Shaping a minibinder against a bacterial endonuclease

A methionine flanked by arginines sits on a helix of the target, an endonuclease from Pseudomonadota. A 75-residue helical minibinder is modelled against this helix and the surface around it. Every structure and outcome here is a computed prediction, and none comes from an assay.

Target sequence: MQTNLFSGQSADLRTIRDRLRVAFGRDRSGVRVSAINQFIRSFISSRTMDWQSDRAFMRLLSRYRSPEALADAPVAEIEAALAGVQFADKKARELKAALLHIRARAGTVDLDFLAGLDVDTALLWLEQIRGVGRKIAAATLNFSVLRKRAFVVDTHIIRIMRRFGFVKPNAETEDVYDAVMAAARDMSADDLSEFHWHLKRLGQHTCKALKADCPICPLAETCLKRLETSYHSGHAA

Starting binder: MKLTDDEALEKLEKKMRKRFEKAMGRDFSNSEEIFDVAIDLMEDAKDKGGFDDSSARGLVFYVFARLIESVWKKN

Folding the sequences together gives this model.
Amino acid sequence: MQTNLFSGQSADLRTIRDRLRVAFGRDRSGVRVSAINQFIRSFISSRTMDWQSDRAFMRLLSRYRSPEALADAPVAEIEAALAGVQFADKKARELKAALLHIRARAGTVDLDFLAGLDVDTALLWLEQIRGVGRKIAAATLNFSVLRKRAFVVDTHIIRIMRRFGFVKPNAETEDVYDAVMAAARDMSADDLSEFHWHLKRLGQHTCKALKADCPICPLAETCLKRLETSYHSGHAA
Amino acid sequence: MKLTDDEALEKLEKKMRKRFEKAMGRDFSNSEEIFDVAIDLMEDAKDKGGFDDSSARGLVFYVFARLIESVWKKN
Repeated sequence: MQTNLFSGQSADLRTIRDRLRVAFGRDRSGVRVSAINQFIRSFISSRTMDWQSDRAFMRLLSRYRSPEALADAPVAEIEAALAGVQFADKKARELKAALLHIRARAGTVDLDFLAGLDVDTALLWLEQIRGVGRKIAAATLNFSVLRKRAFVVDTHIIRIMRRFGFVKPNAETEDVYDAVMAAARDMSADDLSEFHWHLKRLGQHTCKALKADCPICPLAETCLKRLETSYHSGHAA
Repeated sequence: MKLTDDEALEKLEKKMRKRFEKAMGRDFSNSEEIFDVAIDLMEDAKDKGGFDDSSARGLVFYVFARLIESVWKKN
């Protein structure tokens, strides 16, 4: 009596995953750090070049002897450590406020307790923090030693999934998250991490925002190529 | 040359950790030098370890982050 009512969209997701694995190889999950470490990393890295973010992250974490000390630091000191990061003054204030929020709710500047929560509860817990949306919350859970099944969605992935026809043309972060998680029930946390990095690499080098290089795209045979629907034109949505 | 042998990779990580420990000092006063060390280690991983740019950056970042976590746990 059972039918697989989701076989079409799940088949599309498996096709994308398998094609990207052929094109880019298997990405054995890289090394993982604590949830609080990953949280700080993900918080400061938005819209910043990889080396700028890494430089600021190293400076910030080496200056303070604990996450508690960082949470207690004057905003001006945090901002100075973030020199070169886009919106450093805003990020410094919001990072400090986020760490104080964690301490107020959890009793310590630490996120290890999230290991005991199911993924949806853990996401909601993190998303109550000012400046923390689905991307930062999912990254904290999936990319850290917590290894929860939470797919990290960024602007490259939104663009690719809209263009491919996996999601509707006006889909945003949570829409893409929901669609992928519904279709990826048999993918582990590590499979989701690999999928994220493969899609990000595709978006950075092939399915670019201003020019999609479809002739070399490993997804070209099955992609609907909805190129007229630009993700960054969000005022029309 | 890729370092896919677990023992060889572990030895490389241990050397990188010691290099960061030396640069950081006990009071973490040399934060700008730490980034310069990270650059040097990344270049060594590429030149002598056979890592591509992305993998070298990932390894060096991992070693640094794990070192910081051990310091944080002690304090």

All mutations are in the binder. Each mutant is compared with the working design, the best so far, which changes only when a mutant beats it.

What is F28T+S31A predicted to do to binding? Binding drops sharply. These binder loop positions originally touch target Ser62 and Arg59, respectively. Both side chains shrink, which may remove support, and the mutant has no reliable pose.

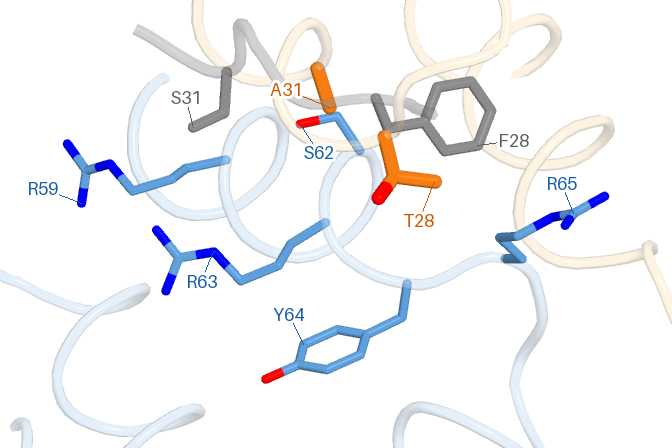
F28T+S31A, overlaid on the earlier pose, near target Arg59 and Ser62, with old side chains gray, new ones orange and target residues blue. The close-ups each come from a single predicted structure, whose polar contacts are dashed; the text goes by what most predictions agree on, which may be fewer bonds.

Is F35Y+A38P a predicted improvement? No, it is a large step backward, with no dependable pose. In the binder's second helix, Phe35 rests on target Arg55 and Ala38 on target Met58. Proline may disrupt that helix, though the added hydroxyl could also matter.

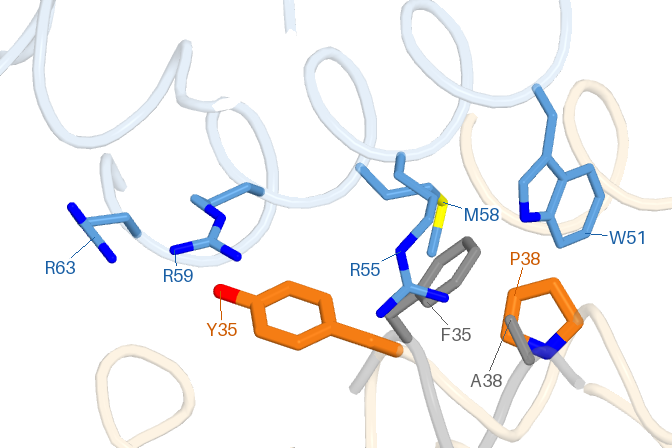
F35Y+A38P near target Arg55 and Met58.

Does R57D+Y62F favour predicted binding? It strongly disfavours it, leaving the placement uncertain. In the binder's third helix, Arg57 grazes target Asp50 and Asp54, where an aspartate could be repelled. Binder Tyr62, against target Val31, also loses its hydroxyl, so the cause is ambiguous.

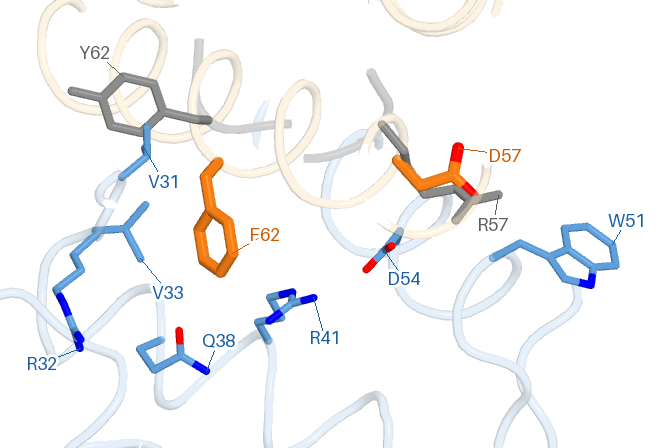
R57D+Y62F near target Val31 and Asp54.

What is E32Q+N75I likely to do? It is predicted to diminish binding greatly, and no clear pose emerges. Binder Glu32 forms salt bridges with target Arg55 and Arg59, while the terminal Asn75 hydrogen-bonds to target Arg65. Glutamine lacks the charge and isoleucine the polar group, and either loss may count.

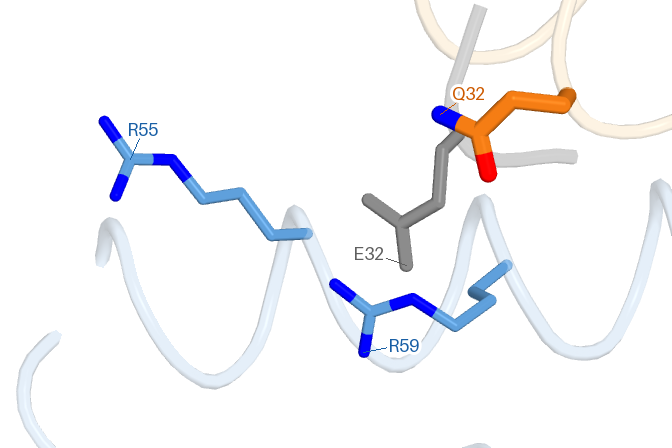
E32Q near target Arg55 and Arg59.

Is the binder predicted to bind better with F35Q? No, far worse, with no settled pose. The ring that lies against target Arg55 becomes a flexible amide, suggesting that this spot needs a broad packing surface.

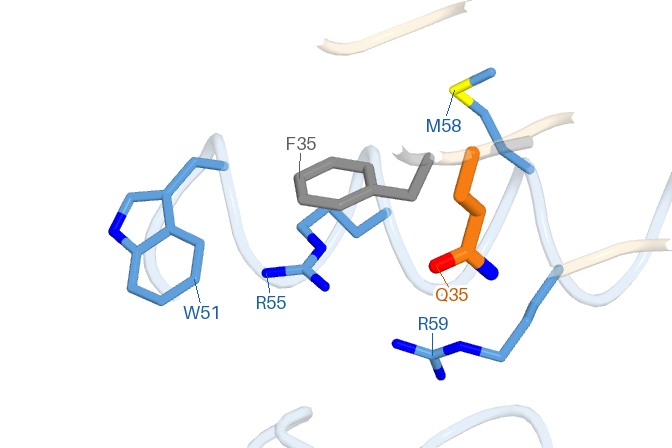
F35Q near target Arg55 and Met58.

Is I68F predicted to enhance affinity, reduce it or leave it alone? It reduces it heavily, and the model cannot place the mutant reliably. Ile68, in the binder's third helix, meets target Leu61. Phenylalanine is also hydrophobic, so its size or shape is the likely problem.

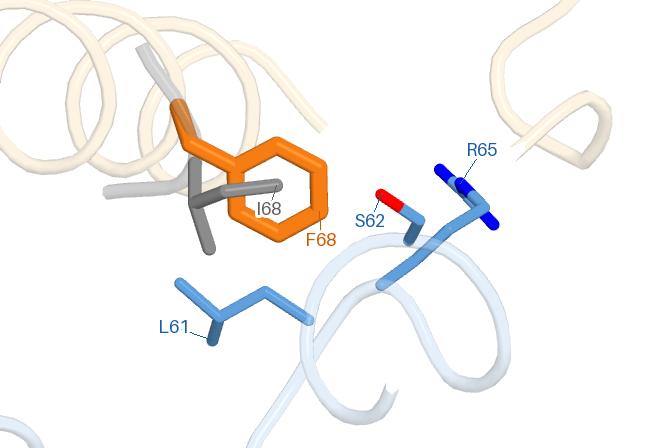
I68F near target Leu61.

What happens to predicted binding with I39W? It decreases, and the pose becomes doubtful. Ile39, in the binder's second helix, has no lasting contact with the target, so the contacts do not explain the loss.

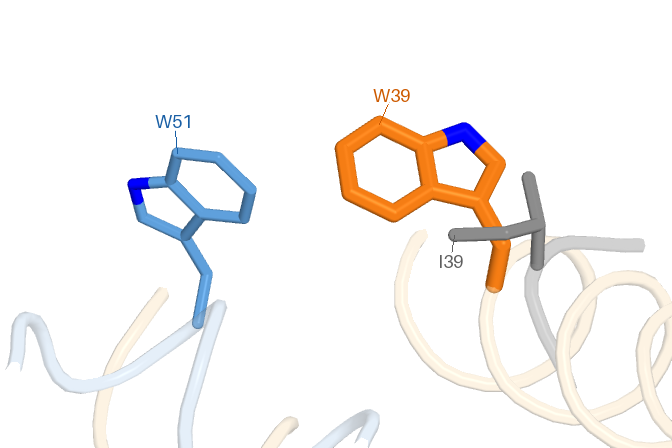
I39W near target Trp51.

Does Y62Q improve on the working design? Yes, it is a predicted improvement and is carried forward. Binder Gln62 keeps the tyrosine's packing on target Val31 and adds hydrogen bonds to target Ser29 and the Val31 backbone. Binder Arg66 also bonds to the backbone of target Arg32. A slim amide seems to suit this loop's polar groups better than a ring does.

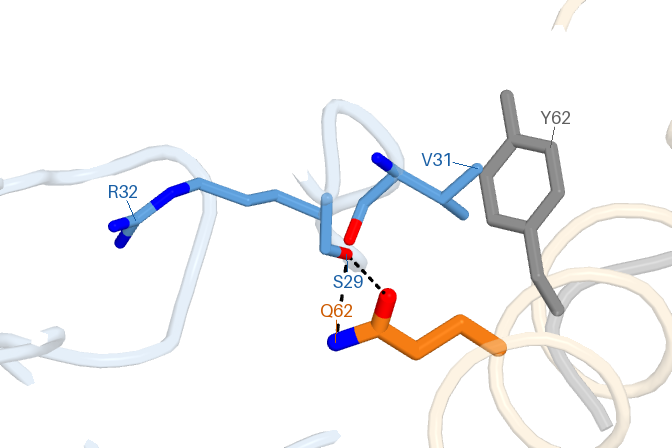
Y62Q near target Ser29, Val31 and Arg32.

Does F35W+A65M favour or disfavour binding? The prediction favours it strongly, and both mutations join the working design. Binder Trp35 extends the old contact with target Arg55 to Asp54 and Met58. In the third helix, binder Met65 reaches beyond target Val33 to Asn37 and Phe57. Binder Met24, Arg26 and Phe28 gain contacts with target Ser62, Arg65 and Arg63, respectively, while binder Glu32 loses both salt bridges and Ser31 its contact. Broader packing probably outweighs those losses, though neither mutation can be credited alone.

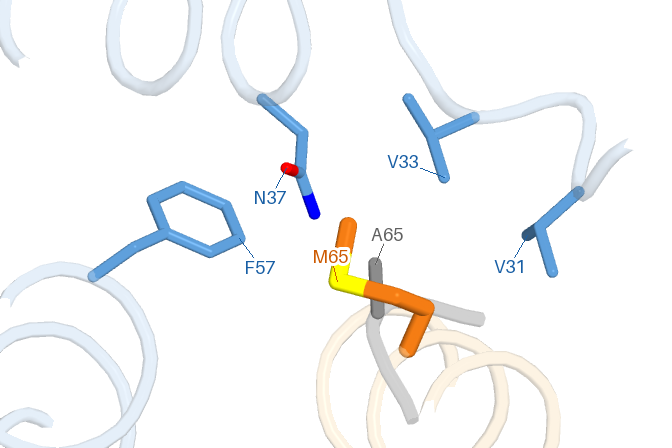
A65M near target Val33, Asn37 and Phe57.

What is F28R+F64V likely to do? Predicted binding falls steeply, without a trustworthy pose. Binder Phe28 now covers target Ser62 through Arg65, and binder Phe64 covers target Met58, Leu61 and Ser62. The pair plausibly brings a positive charge near two target arginines and leaves a packing gap.

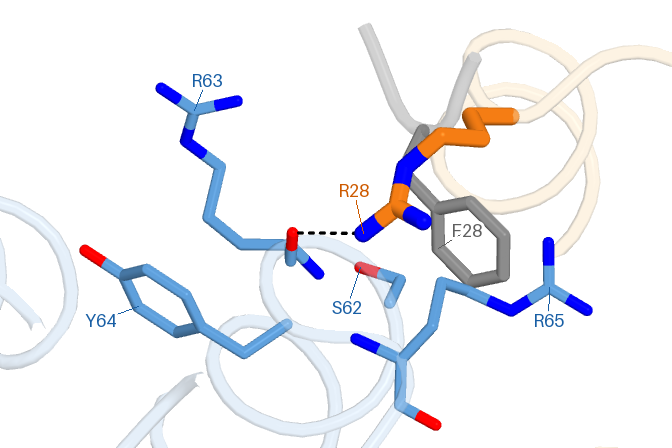
F28R near target Ser62, Arg63, Tyr64 and Arg65.

Does M24Y give better predicted binding? No, much worse, and the placement is unresolved. Met24, in the binder's first helix, leans on target Ser62. A rigid ring may not fit where the flexible chain does.

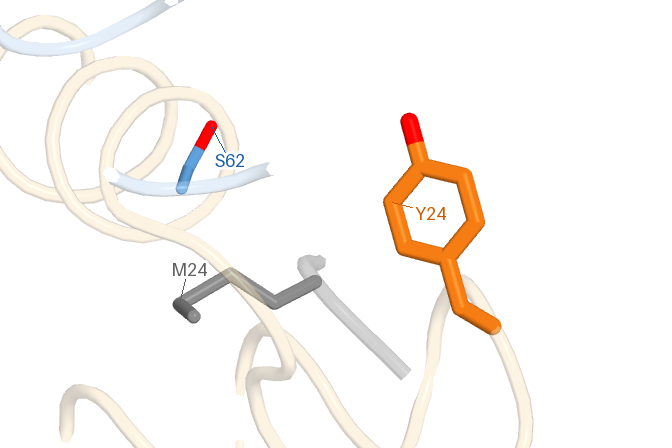
M24Y, overlaid on the earlier pose, near target Ser62.

How should E33D+G58N be classed? It is predicted to enhance affinity, and both mutations are kept. In the binder's loop, the shorter Asp33 retains the salt bridge to target Arg59 but not the packing. Binder position 58 makes no steady contact before or after, and binder Gln62 picks up target Gly30. These small changes do not clearly explain the gain.

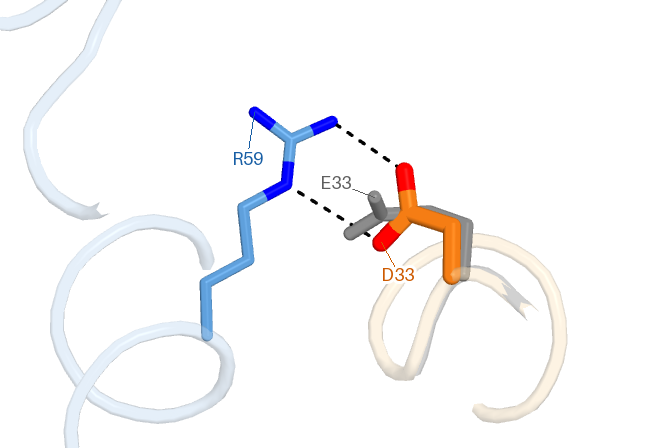
E33D near target Arg59.

What happens with F61L+E69D? Predicted binding stays about level, so the working design stands. In the binder's third helix, Leu61 keeps the ring's contacts with target Arg41, Asp54, Phe57 and Met58, and Asp69 keeps the hydrogen bonds to target Ser34 and Asn37. Both smaller side chains appear able to do the same jobs.

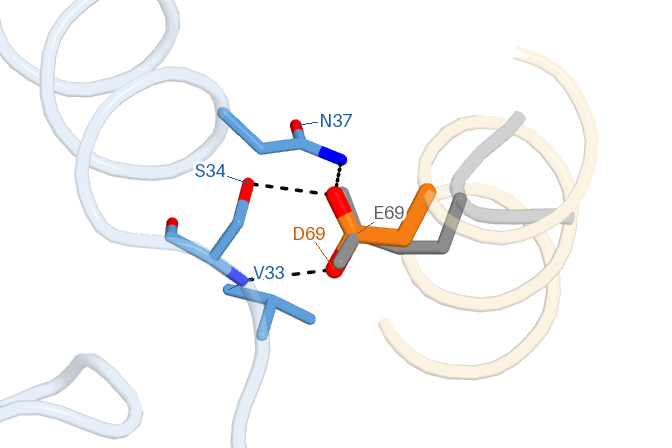
E69D near target Val33, Ser34 and Asn37.

Is I34L+Q62Y a predicted improvement? No, it is a major setback. In the binder's second helix, Ile34 packs against target Met58, Arg59 and Ser62, whereas leucine only brushes Met58 and Ser62. Binder Tyr62 keeps target Val31 but trades Gly30 for Arg32, and binder Met24, Arg26 and Phe28 lose contacts. Tyrosine has already fared worse than glutamine here, so leucine need not be the whole cause.

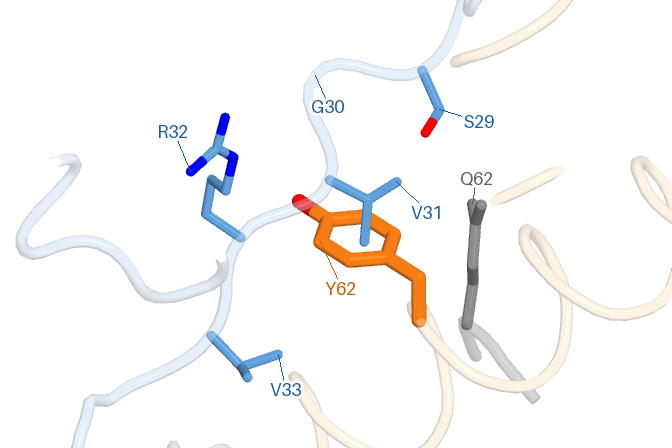
Q62Y near target Gly30, Val31 and Arg32.

Which way does S31I+W72R move predicted binding? Strongly downward. Binder Trp72, late in the third helix, nestles among target Ile36, Asn37, Ile40, Leu61 and Arg65 through Pro67. Arginine hydrogen-bonds to the backbone of target Leu61 and Tyr64 but packs only on Arg65, and the binder shifts. Binder Ile31 gains contacts with target Met58 and Arg59 that serine lacks, but these probably cannot replace the ring's packing.

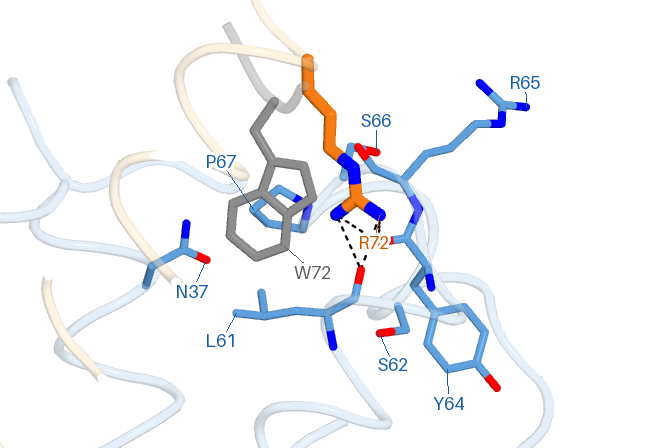
W72R near target Leu61, Tyr64, Arg65 and Pro67.

What is M24F+E69D likely to do? It is expected to weaken binding greatly. Binder Phe24 still touches target Ser62, and binder Asp69 still bonds to target Ser34 and Asn37, but the backbone of binder Arg26 loses its bond to target Arg65. Since E69D is tolerated alongside F61L and M24Y fares badly alone, the ring at position 24 is the likelier cause.

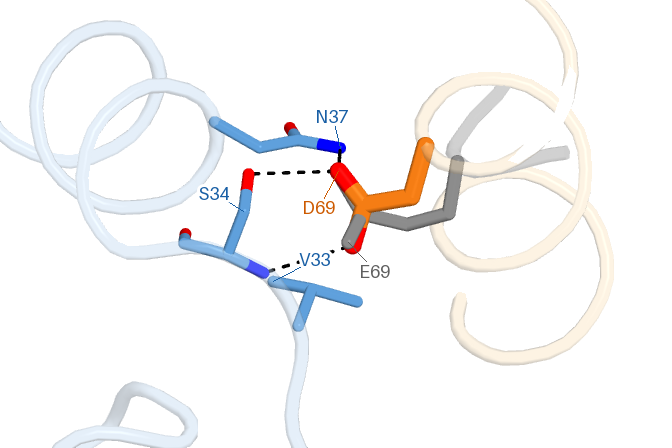
E69D near target Val33, Ser34 and Asn37.

Is the binder predicted to bind better with F28P? No, far worse. Proline keeps contact with target Arg63 and Arg65 but loses Tyr64, and binder Asn30 loses its hydrogen bonds to target Ser62. Backbone bonding to target Arg65 moves from binder Arg26 to Met24 and Gly25, suggesting that the loop rearranges without its ring.

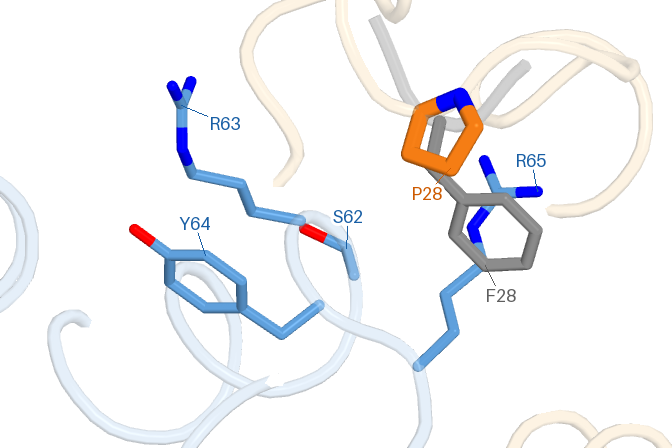
F28P near target Arg63, Tyr64 and Arg65.

The best design overall carries E33D+F35W+G58N+Y62Q+A65M. It is predicted to bind far better than the start, with a confidently modelled interface.

Final binder: MKLTDDEALEKLEKKMRKRFEKAMGRDFSNSEDIWDVAIDLMEDAKDKGGFDDSSARNLVFQVFMRLIESVWKKN

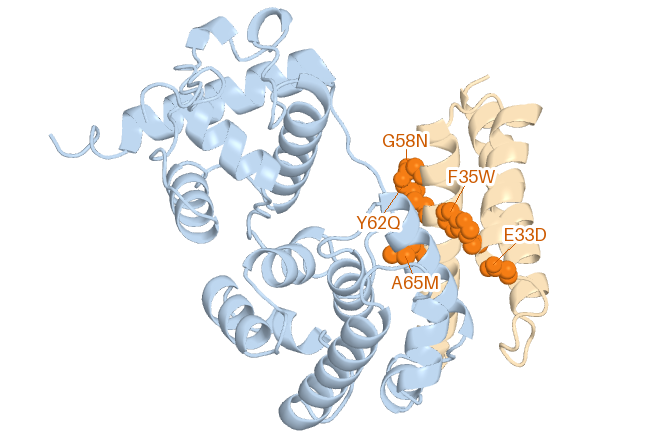
The final complex, with the target pale blue, the binder pale orange and side chains that differ from the start as orange spheres.

The predictions favour broad hydrophobic packing around target Phe57, Met58 and Leu61, supplied by binder Ile34, Trp35, Phe61, Phe64, Met65 and Ile68. They also favour binder Trp72 beside target Pro67, Phe28 along target Arg63 to Arg65, and a flexible Met24 at target Ser62. Several of these preferences rest on paired mutations and remain tentative.

The modelled edges suit polar side chains: glutamine at binder position 62 for the target's Val31 loop, an acid at 33 for target Arg59, and another at 69 for target Ser34 and Asn37. Leucine at 61 and aspartate at 69 are tolerated together. The predictions argue against rings at binder positions 24, 62 and 68, tryptophan at 39, and giving up the rings at 28, 35 or 72. Added bulk appears to help only where the target has room for it.